Biochemist: The target is an acid phosphatase from an unclassified Candidatus Cardinium, possibly just one domain of it, and the binder is a helical minibinder of 65 residues.

Target sequence: MGPEKGQSNEESVASSIRSESLNKDRNVKEDPVLVCFDVDGTILDKNGNFIDREGLKNLIDNLLEHGHKVAITTLSTIYDELLLKQIGLTEDQIKGIPIMAYSDPKTTGGGNKKRHIQEAMQSTNVKDVKRIILVDDDGNQIIRAKFIGATGVQAGYEGFSWSKVQKAVDKLNQK

Starting binder sequence: SEALVKAKVKVVKKAIAGYQKKLGLTLAQVLKIQRQFKSAGKLLSMTDDELVEEVKRQVKKVLAQ

The two are predicted to dock like this:
Amino acid sequence: MGPEKGQSNEESVASSIRSESLNKDRNVKEDPVLVCFDVDGTILDKNGNFIDREGLKNLIDNLLEHGHKVAITTLSTIYDELLLKQIGLTEDQIKGIPIMAYSDPKTTGGGNKKRHIQEAMQSTNVKDVKRIILVDDDGNQIIRAKFIGATGVQAGYEGFSWSKVQKAVDKLNQK
Amino acid sequence: SEALVKAKVKVVKKAIAGYQKKLGLTLAQVLKIQRQFKSAGKLLSMTDDELVEEVKRQVKKVLAQ
């Protein structure tokens, strides 16, 4: 009778381990999508309030639970992990969400987000730009993202749309 | 330069952290103050002392709401 506390104890421990491994295997079997969120005009309004904090939290929770990756991509250098804490994410979730917060002051409009996307890909280990979704209210950034092979989801007047982002993820998972 | 913008952001965040600790600002109040400094142009146009004074002004504004 090895270290097991009886056969029922062994099966209980083995069942718990298999359950955790099964969840991870499910997520590893599919290439992750990386969703890059803009901040201003997408998740925060002009007054700095979340447009839909609970909806955003639920979307991010769902994406991460299904093995997808999330990043913040903003031209505003001021943003940091405090933003993610205010969404209500856990410390473990926050550690896995890179924040690419910078602009090129020499470029009108602060530059394009090609570098932001590339650095987010490296940080999350998502290697195929076709698996990238940029969520942004700036139509020029959407055009630029599409030019490099990413998917663009333009946020409307009311900010990001949970259904538009989820539909884009679902489309990337179709055969 | 991007390095100078980052240096200005550090000045701003240090000042906000001081007020947060002293006055017990909420995370929502801190975020509202931070976003007043989102423009690289604004950050580069101000001295460190001007940035500190602007943080103070924004803290007072947020507390008056």

Where does the binder sit?

Structural biologist: On a mostly loop-built surface of the target: Asp40, Leu44 to Phe50, Ser76 to Asp80, and Tyr102 to Pro105. Helical target residues Leu82, Leu83, Lys85, Gln86 and Arg115 complete the site, which the binder meets mainly with its first two helices. All structures and binding effects here are computed, with no experimental measurements behind them.

Biochemist: Each candidate is compared with the parent, the best design so far. What does the binder mutation E2V do?

Structural biologist: Glu2, in helix 1, forms a salt bridge with the target's Arg115. The candidate scores below the parent. Valine packs against target Asp104 instead, which probably cannot make up for losing a polar partner to the arginine.

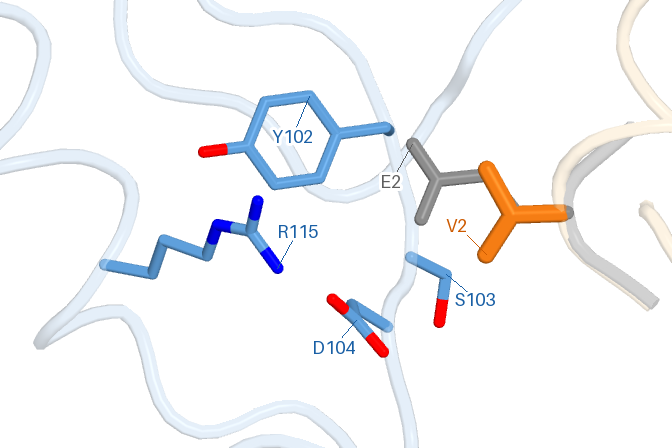
E2V near target Tyr102, Ser103, Asp104 and Arg115, with the old side chain gray, the new one orange and target residues blue. These views use one predicted model apiece and draw its polar contacts as dashes; the description keeps to bonds found in a majority of the models.

Biochemist: And A28L, in helix 2?

Structural biologist: Ala28 only grazes the target's Gln86. This one scores about level with the parent, so alanine stays. Leucine does rest against Gln86, but extra hydrocarbon beside a polar side chain seems to offer little.

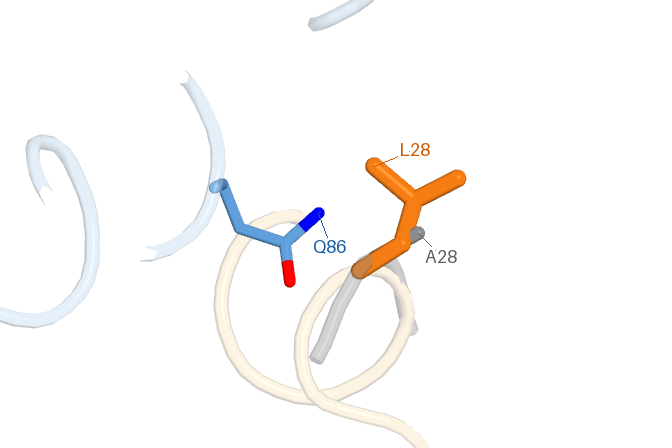
A28L beside target Gln86.

Biochemist: What about two lysine-to-arginine mutations together, K6R/K38R?

Structural biologist: Lys6, in helix 1, brushes target Thr77, while Lys38, in helix 2, lies against target Asp40 and forms a salt bridge with it. The pair scores above the parent and is carried forward. Arg6 still only brushes Thr77. Position 38 gives up Asp40 and makes a backbone hydrogen bond with target Ser76. Binder Phe37 now packs on target Ile78, while binder Arg35 leaves target Tyr79. Helix 2 may be better seated, but neither mutation can be credited alone.

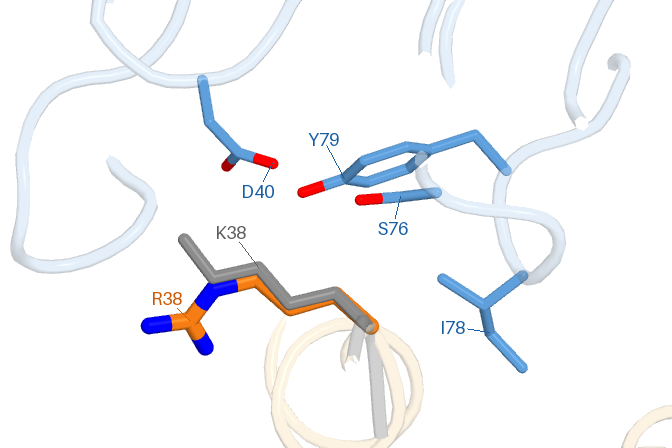
K38R with target Asp40, Ser76, Ile78 and Tyr79.

Biochemist: How does L31Y fare?

Structural biologist: Leu31, in helix 2, nestles among the target's Phe50, Tyr79, Leu83 and Gln86. With tyrosine, the candidate scores far below the parent. The ring touches target Leu82, Leu83 and Gln86 but misses both aromatic residues, and binder residues 28, 32 and 35 each lose a hydrogen bond. I infer that this largely hydrophobic patch suits leucine's branched shape better than a long, flat ring.

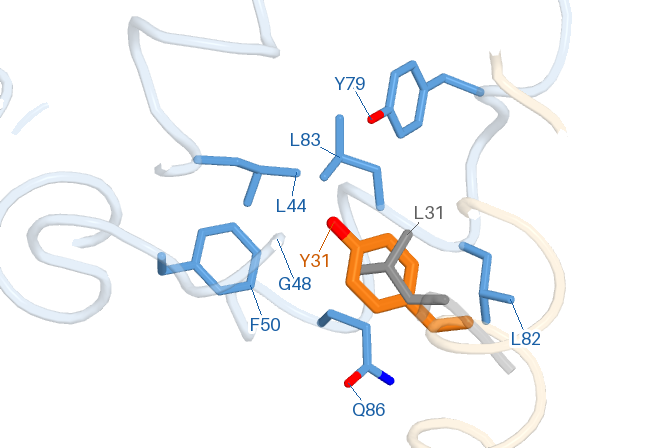
L31Y among target Phe50, Tyr79, Leu82, Leu83 and Gln86.

Biochemist: One turn along the helix, what happens with Q34I?

Structural biologist: Gln34 packs against target Ile78. The mutation scores far below the parent. Isoleucine keeps that contact, but binder Phe37 loses its own with Ile78, and binder Arg35 trades hydrogen bonds to the backbone of target Asp45 and Lys46 for contacts with Tyr79. Branching close to the backbone may shift how the helix sits.

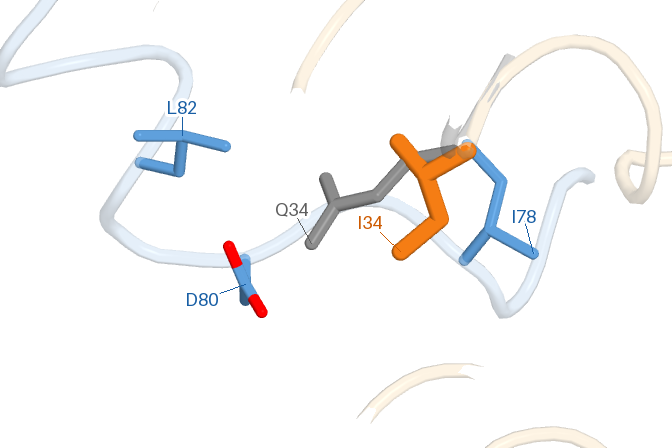
Q34I near target Ile78, Asp80 and Leu82.

Biochemist: And R38Y?

Structural biologist: Arg38 has that backbone hydrogen bond with target Ser76. Tyrosine scores below it. The bond survives and the ring packs on target Asp40, while binder Arg35 loses its bond to the target's Lys46 backbone. An uncharged ring may be a poorer neighbour for an aspartate than arginine is.

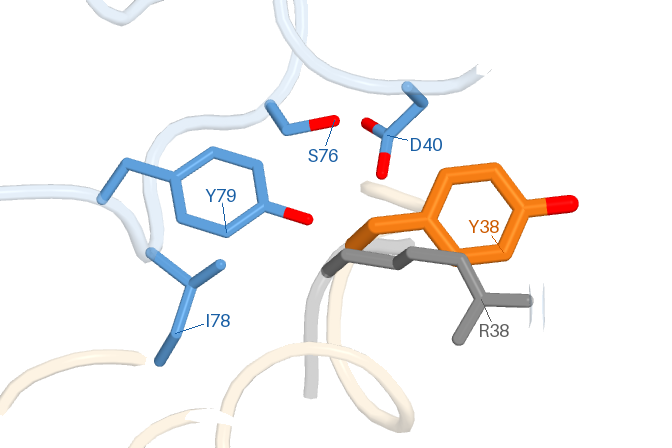
R38Y with target Asp40, Ser76, Ile78 and Tyr79.

Biochemist: What does R35K do in the same helix?

Structural biologist: On the target, Arg35 forms a salt bridge with Asp40, bonds to the backbone of Asp45 and Lys46, and packs on Lys46 and Gly48. The lysine candidate scores below the parent. It keeps the salt bridge and the Asp45 bond but drops the Lys46 bond, and backbone hydrogen bonds at binder residues 28 and 38 disappear. Charge alone seems insufficient; how the side chain bonds to the loop probably matters more.

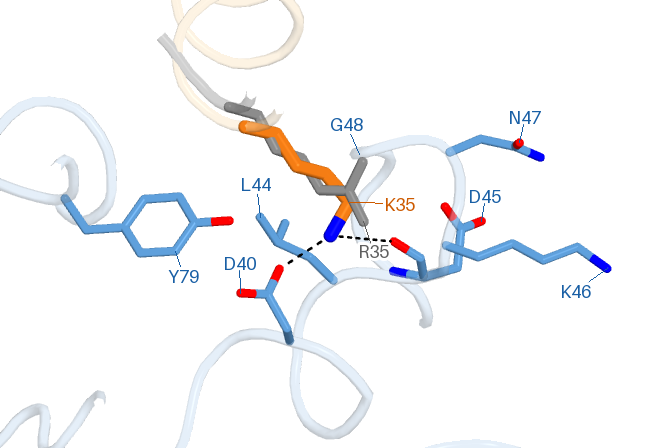
R35K with target Asp40, Asp45, Lys46, Asn47 and Gly48.

Biochemist: How about L31M/Q34H?

Structural biologist: Leu31 sits against target Phe50, Tyr79, Leu83 and Gln86, and Gln34 against Ile78. Together the mutations score far below the parent. His34 still touches Ile78, but Met31 retains only Leu83 and Gln86, and binder residues 28 and 32 lose hydrogen bonds. Missing the aromatic pair echoes L31Y, though histidine may share the blame.

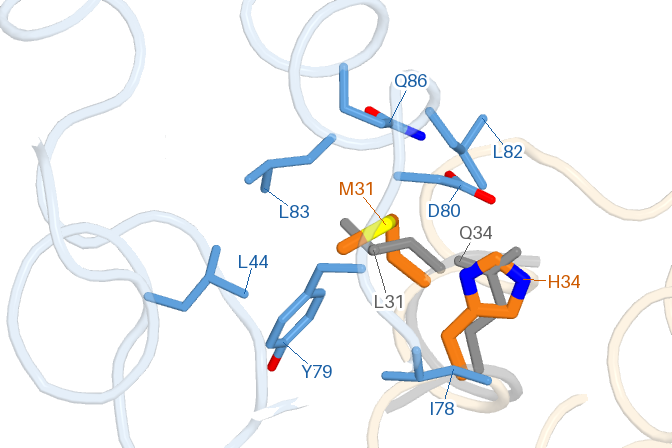
L31M/Q34H with target Ile78, Tyr79, Leu83 and Gln86.

Biochemist: Back in helix 1, what comes of V12F?

Structural biologist: Val12 makes only glancing contact with target Ile78. The candidate scores below the parent. Phenylalanine packs on Ile78, but binder Lys13 loses both its packing there and its hydrogen bond to that residue's backbone. The ring appears to gain its contact at a neighbour's expense.

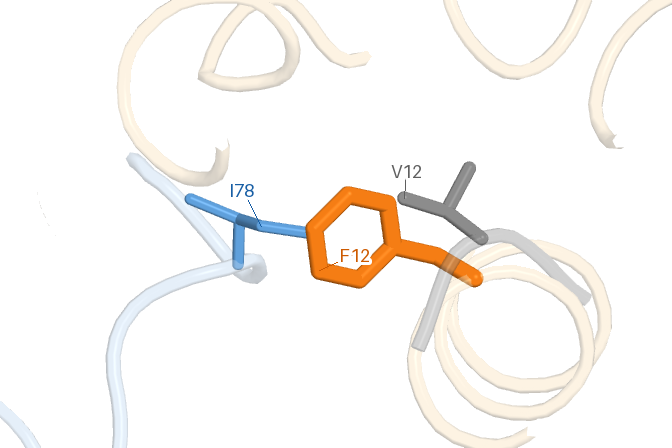
V12F beside target Ile78.

Biochemist: And V9M, in the same helix?

Structural biologist: Val9 lies against target Thr77 and Ile78. Methionine scores far below the parent, and the binder cannot be placed on the target with confidence. That leaves no new contacts to interpret, but the space may only accommodate a compact side chain.

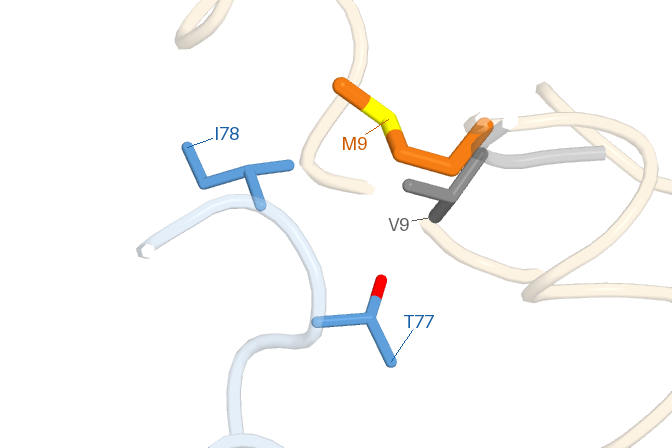
V9M with target Thr77 and Ile78.

Biochemist: What about F37K?

Structural biologist: Phe37 covers target Ile78 from helix 2. This candidate also scores far below the parent, with no reliable binding arrangement predicted. Putting a charge where a ring covers a hydrophobic side chain is plausibly costly, and it could disturb the binder's own packing too.

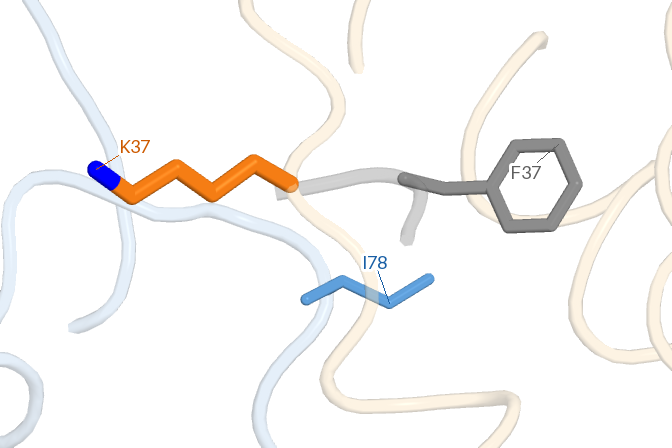
F37K, laid onto the parent's pose, beside target Ile78.

Biochemist: How does V30M do?

Structural biologist: Val30, in helix 2, packs on target Leu82. The candidate scores above the parent and takes its place. Methionine itself hardly touches Leu82, but binder Gln34 now does, and binder Val5 and Leu44 gain contact with target Pro105. The benefit may come from a small adjustment of the helices, since the contacts of residue 30 do not explain it.

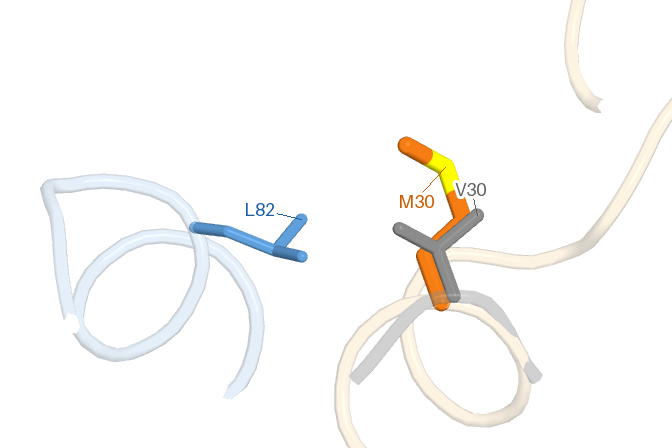
V30M beside target Leu82.

Biochemist: What happens with Q34F/R38M?

Structural biologist: In this parent, Gln34 packs on target Ile78 and Leu82 and hydrogen-bonds to Asp80, while position 38 has its backbone bond with target Ser76. The pair scores far below the parent, and its placement is uncertain. Phenylalanine cannot supply the bond to Asp80 and methionine removes a charge, so either could contribute.

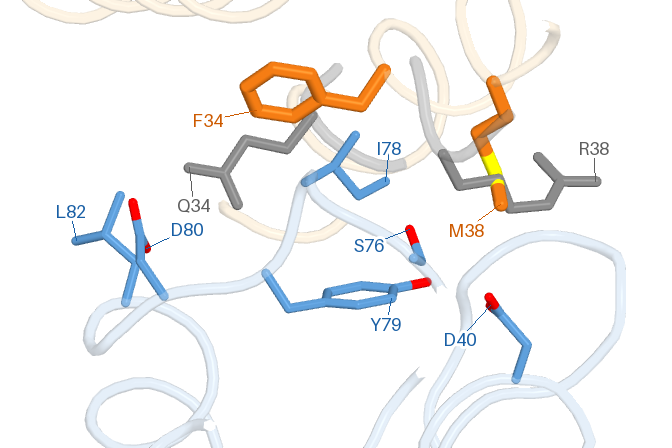
Q34F/R38M with target Asp40, Ser76, Ile78, Asp80 and Leu82.

Biochemist: And L27A/L31E?

Structural biologist: Leu27, in helix 2, rests on target Leu82 and Lys85, and Leu31 occupies the patch around target Phe50, Tyr79 and Leu83. The result scores far below the parent, without a trustworthy model of the complex. Shrinking one leucine and replacing the other with an acid probably strips away much of the hydrophobic contact, though their shares cannot be separated.

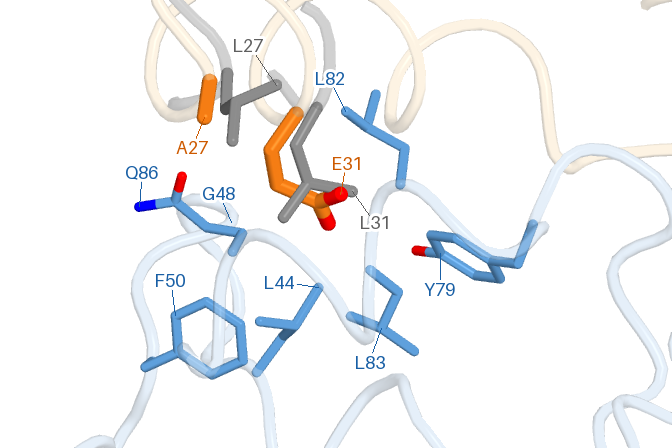
L27A/L31E, laid onto the parent's pose, with target Phe50, Tyr79, Leu82, Leu83 and Gln86.

Biochemist: What does Q34K give?

Structural biologist: Gln34 touches target Ile78 and Leu82 and bonds to Asp80. Lysine scores below the parent. It preserves the packing and forms a salt bridge with Asp80, yet binder Lys13 loses its hydrogen bond to the target's Ile78 backbone. Lys13 pairs with Asp80 in the starting design, so the two lysines may compete.

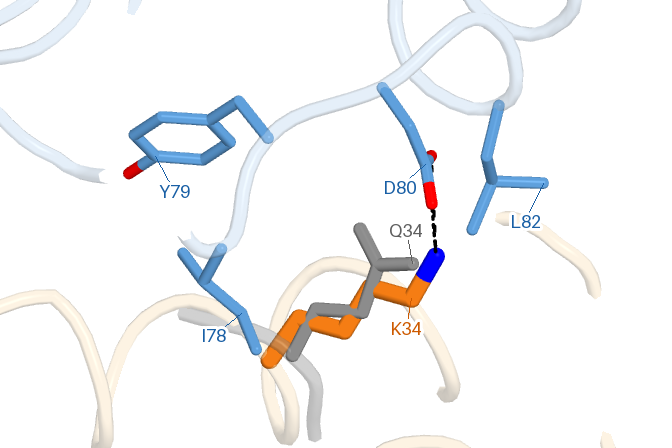
Q34K with target Ile78, Tyr79, Asp80 and Leu82.

Biochemist: How about R6L/Q34H?

Structural biologist: Arg6 just skims target Thr77, and Gln34 has those same three partners. This combination scores far below the parent and yields no dependable placement. Histidine at 34 has now appeared in two poor candidates, suggesting that a ring fits badly there, but neither isolates it.

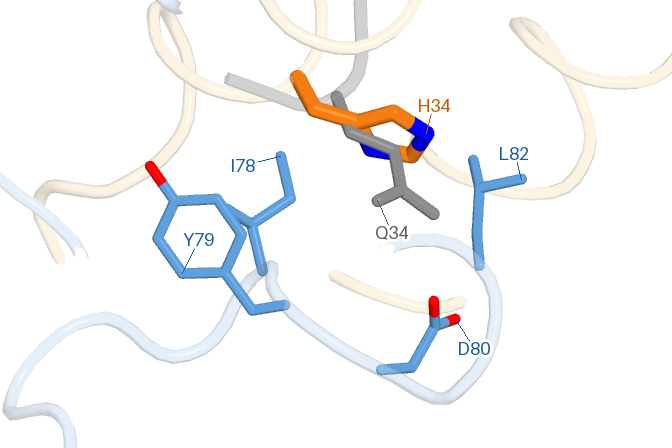
Q34H near target Ile78, Tyr79, Asp80 and Leu82.

Biochemist: And R35H?

Structural biologist: Arg35 has its salt bridge with target Asp40 and its bonds to the backbone of Asp45 and Lys46. Histidine scores above the parent and is kept. The salt bridge and the Asp45 bond go, but His35 hydrogen-bonds to the target's Lys46 and Gly48 backbone and to Tyr79, and packs on Asn47 and Gly48. Binder Arg38 also settles against Tyr79. A compact ring linking two target loops seems worth more than the charge pair, consistent with lysine keeping that pair and still scoring lower.

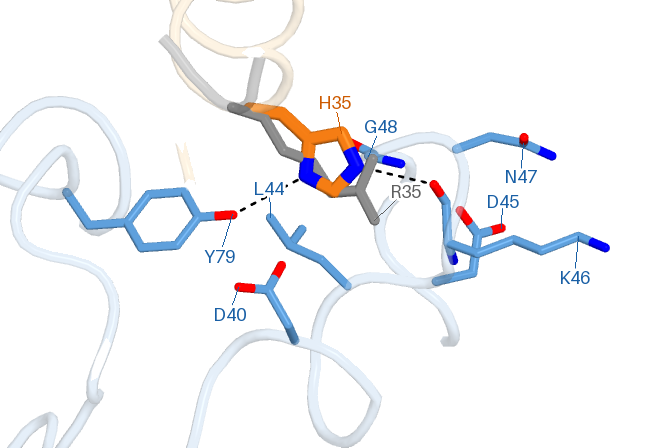
R35H with target Asp40, Asp45, Lys46, Asn47, Gly48 and Tyr79.

Biochemist: With histidine in place, what does R38F do?

Structural biologist: Arg38 now packs on target Tyr79, alongside its backbone bond with Ser76. The candidate scores below the parent. Phenylalanine keeps both contacts and adds packing on target Asp40. As with tyrosine, an uncharged ring against that acid may be unfavorable.

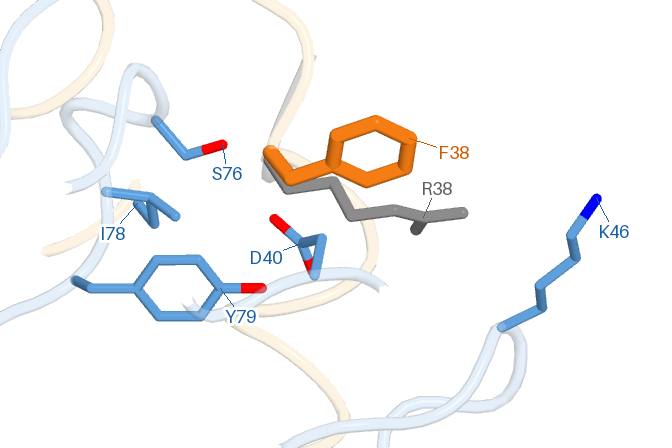
R38F with target Asp40, Ser76, Ile78 and Tyr79.

Biochemist: What about E2N/F37W?

Structural biologist: Glu2 pairs with target Arg115, and Phe37 lies on target Ile78. The candidate scores about even with the parent, which stays. Asn2 exchanges the salt bridge for a hydrogen bond to the target's Ser103 backbone, and Trp37 still covers Ile78. Both may be tolerable substitutes, or a gain at one may hide a loss at the other.

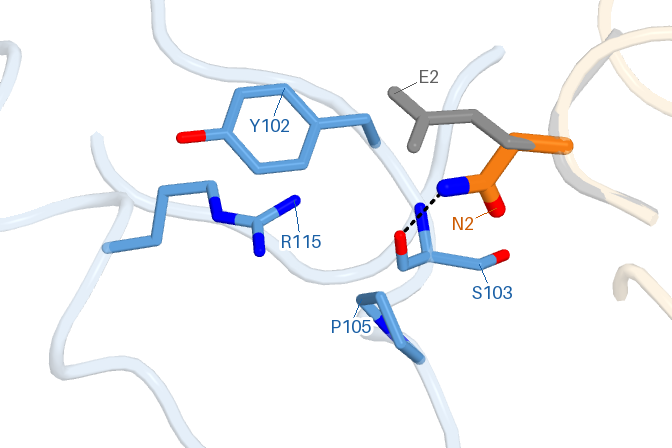
E2N near target Tyr102, Ser103, Pro105 and Arg115.

Biochemist: Which design comes out best overall?

Structural biologist: The one carrying K6R/V30M/R35H/K38R. It scores far above the starting design, and its interface is predicted with confidence.

Final binder sequence: SEALVRAKVKVVKKAIAGYQKKLGLTLAQMLKIQHQFRSAGKLLSMTDDELVEEVKRQVKKVLAQ

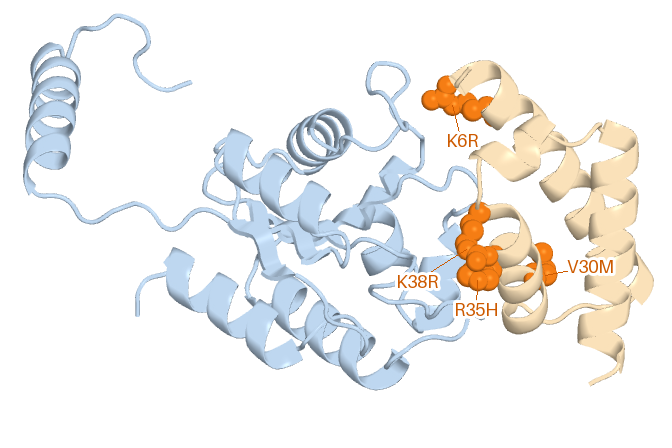
The whole final complex, with the target pale blue, the binder pale orange and side chains that differ from the start as orange spheres.

Biochemist: So what does this target want from a binder?

Structural biologist: The predictions favor closely fitted hydrophobic cover in two places. Target Ile78 is surrounded by compact binder valines at 9 and 12, an aromatic ring at 37, and Lys13 and Gln34, which also make polar contacts with target Asp80. Binder Leu31 fills the patch formed by target Phe50, Tyr79, Leu82 and Leu83, with Leu27 alongside and methionine preferred to valine at 30.

At the target's loops, they favor well-placed hydrogen bonds: histidine at binder position 35, and Lys32 reaching target Asn49. Arginine is preferred to an aromatic ring at 38. Binder position 2 appears to suit a polar residue, such as glutamate facing target Arg115.

The predictions argue against extra bulk at binder positions 9 and 12, a charge in place of Phe37, and the replacements tried for Leu31 and Gln34. An added contact or salt bridge tends not to help here when it costs a neighbour its hydrogen bond to the target's backbone.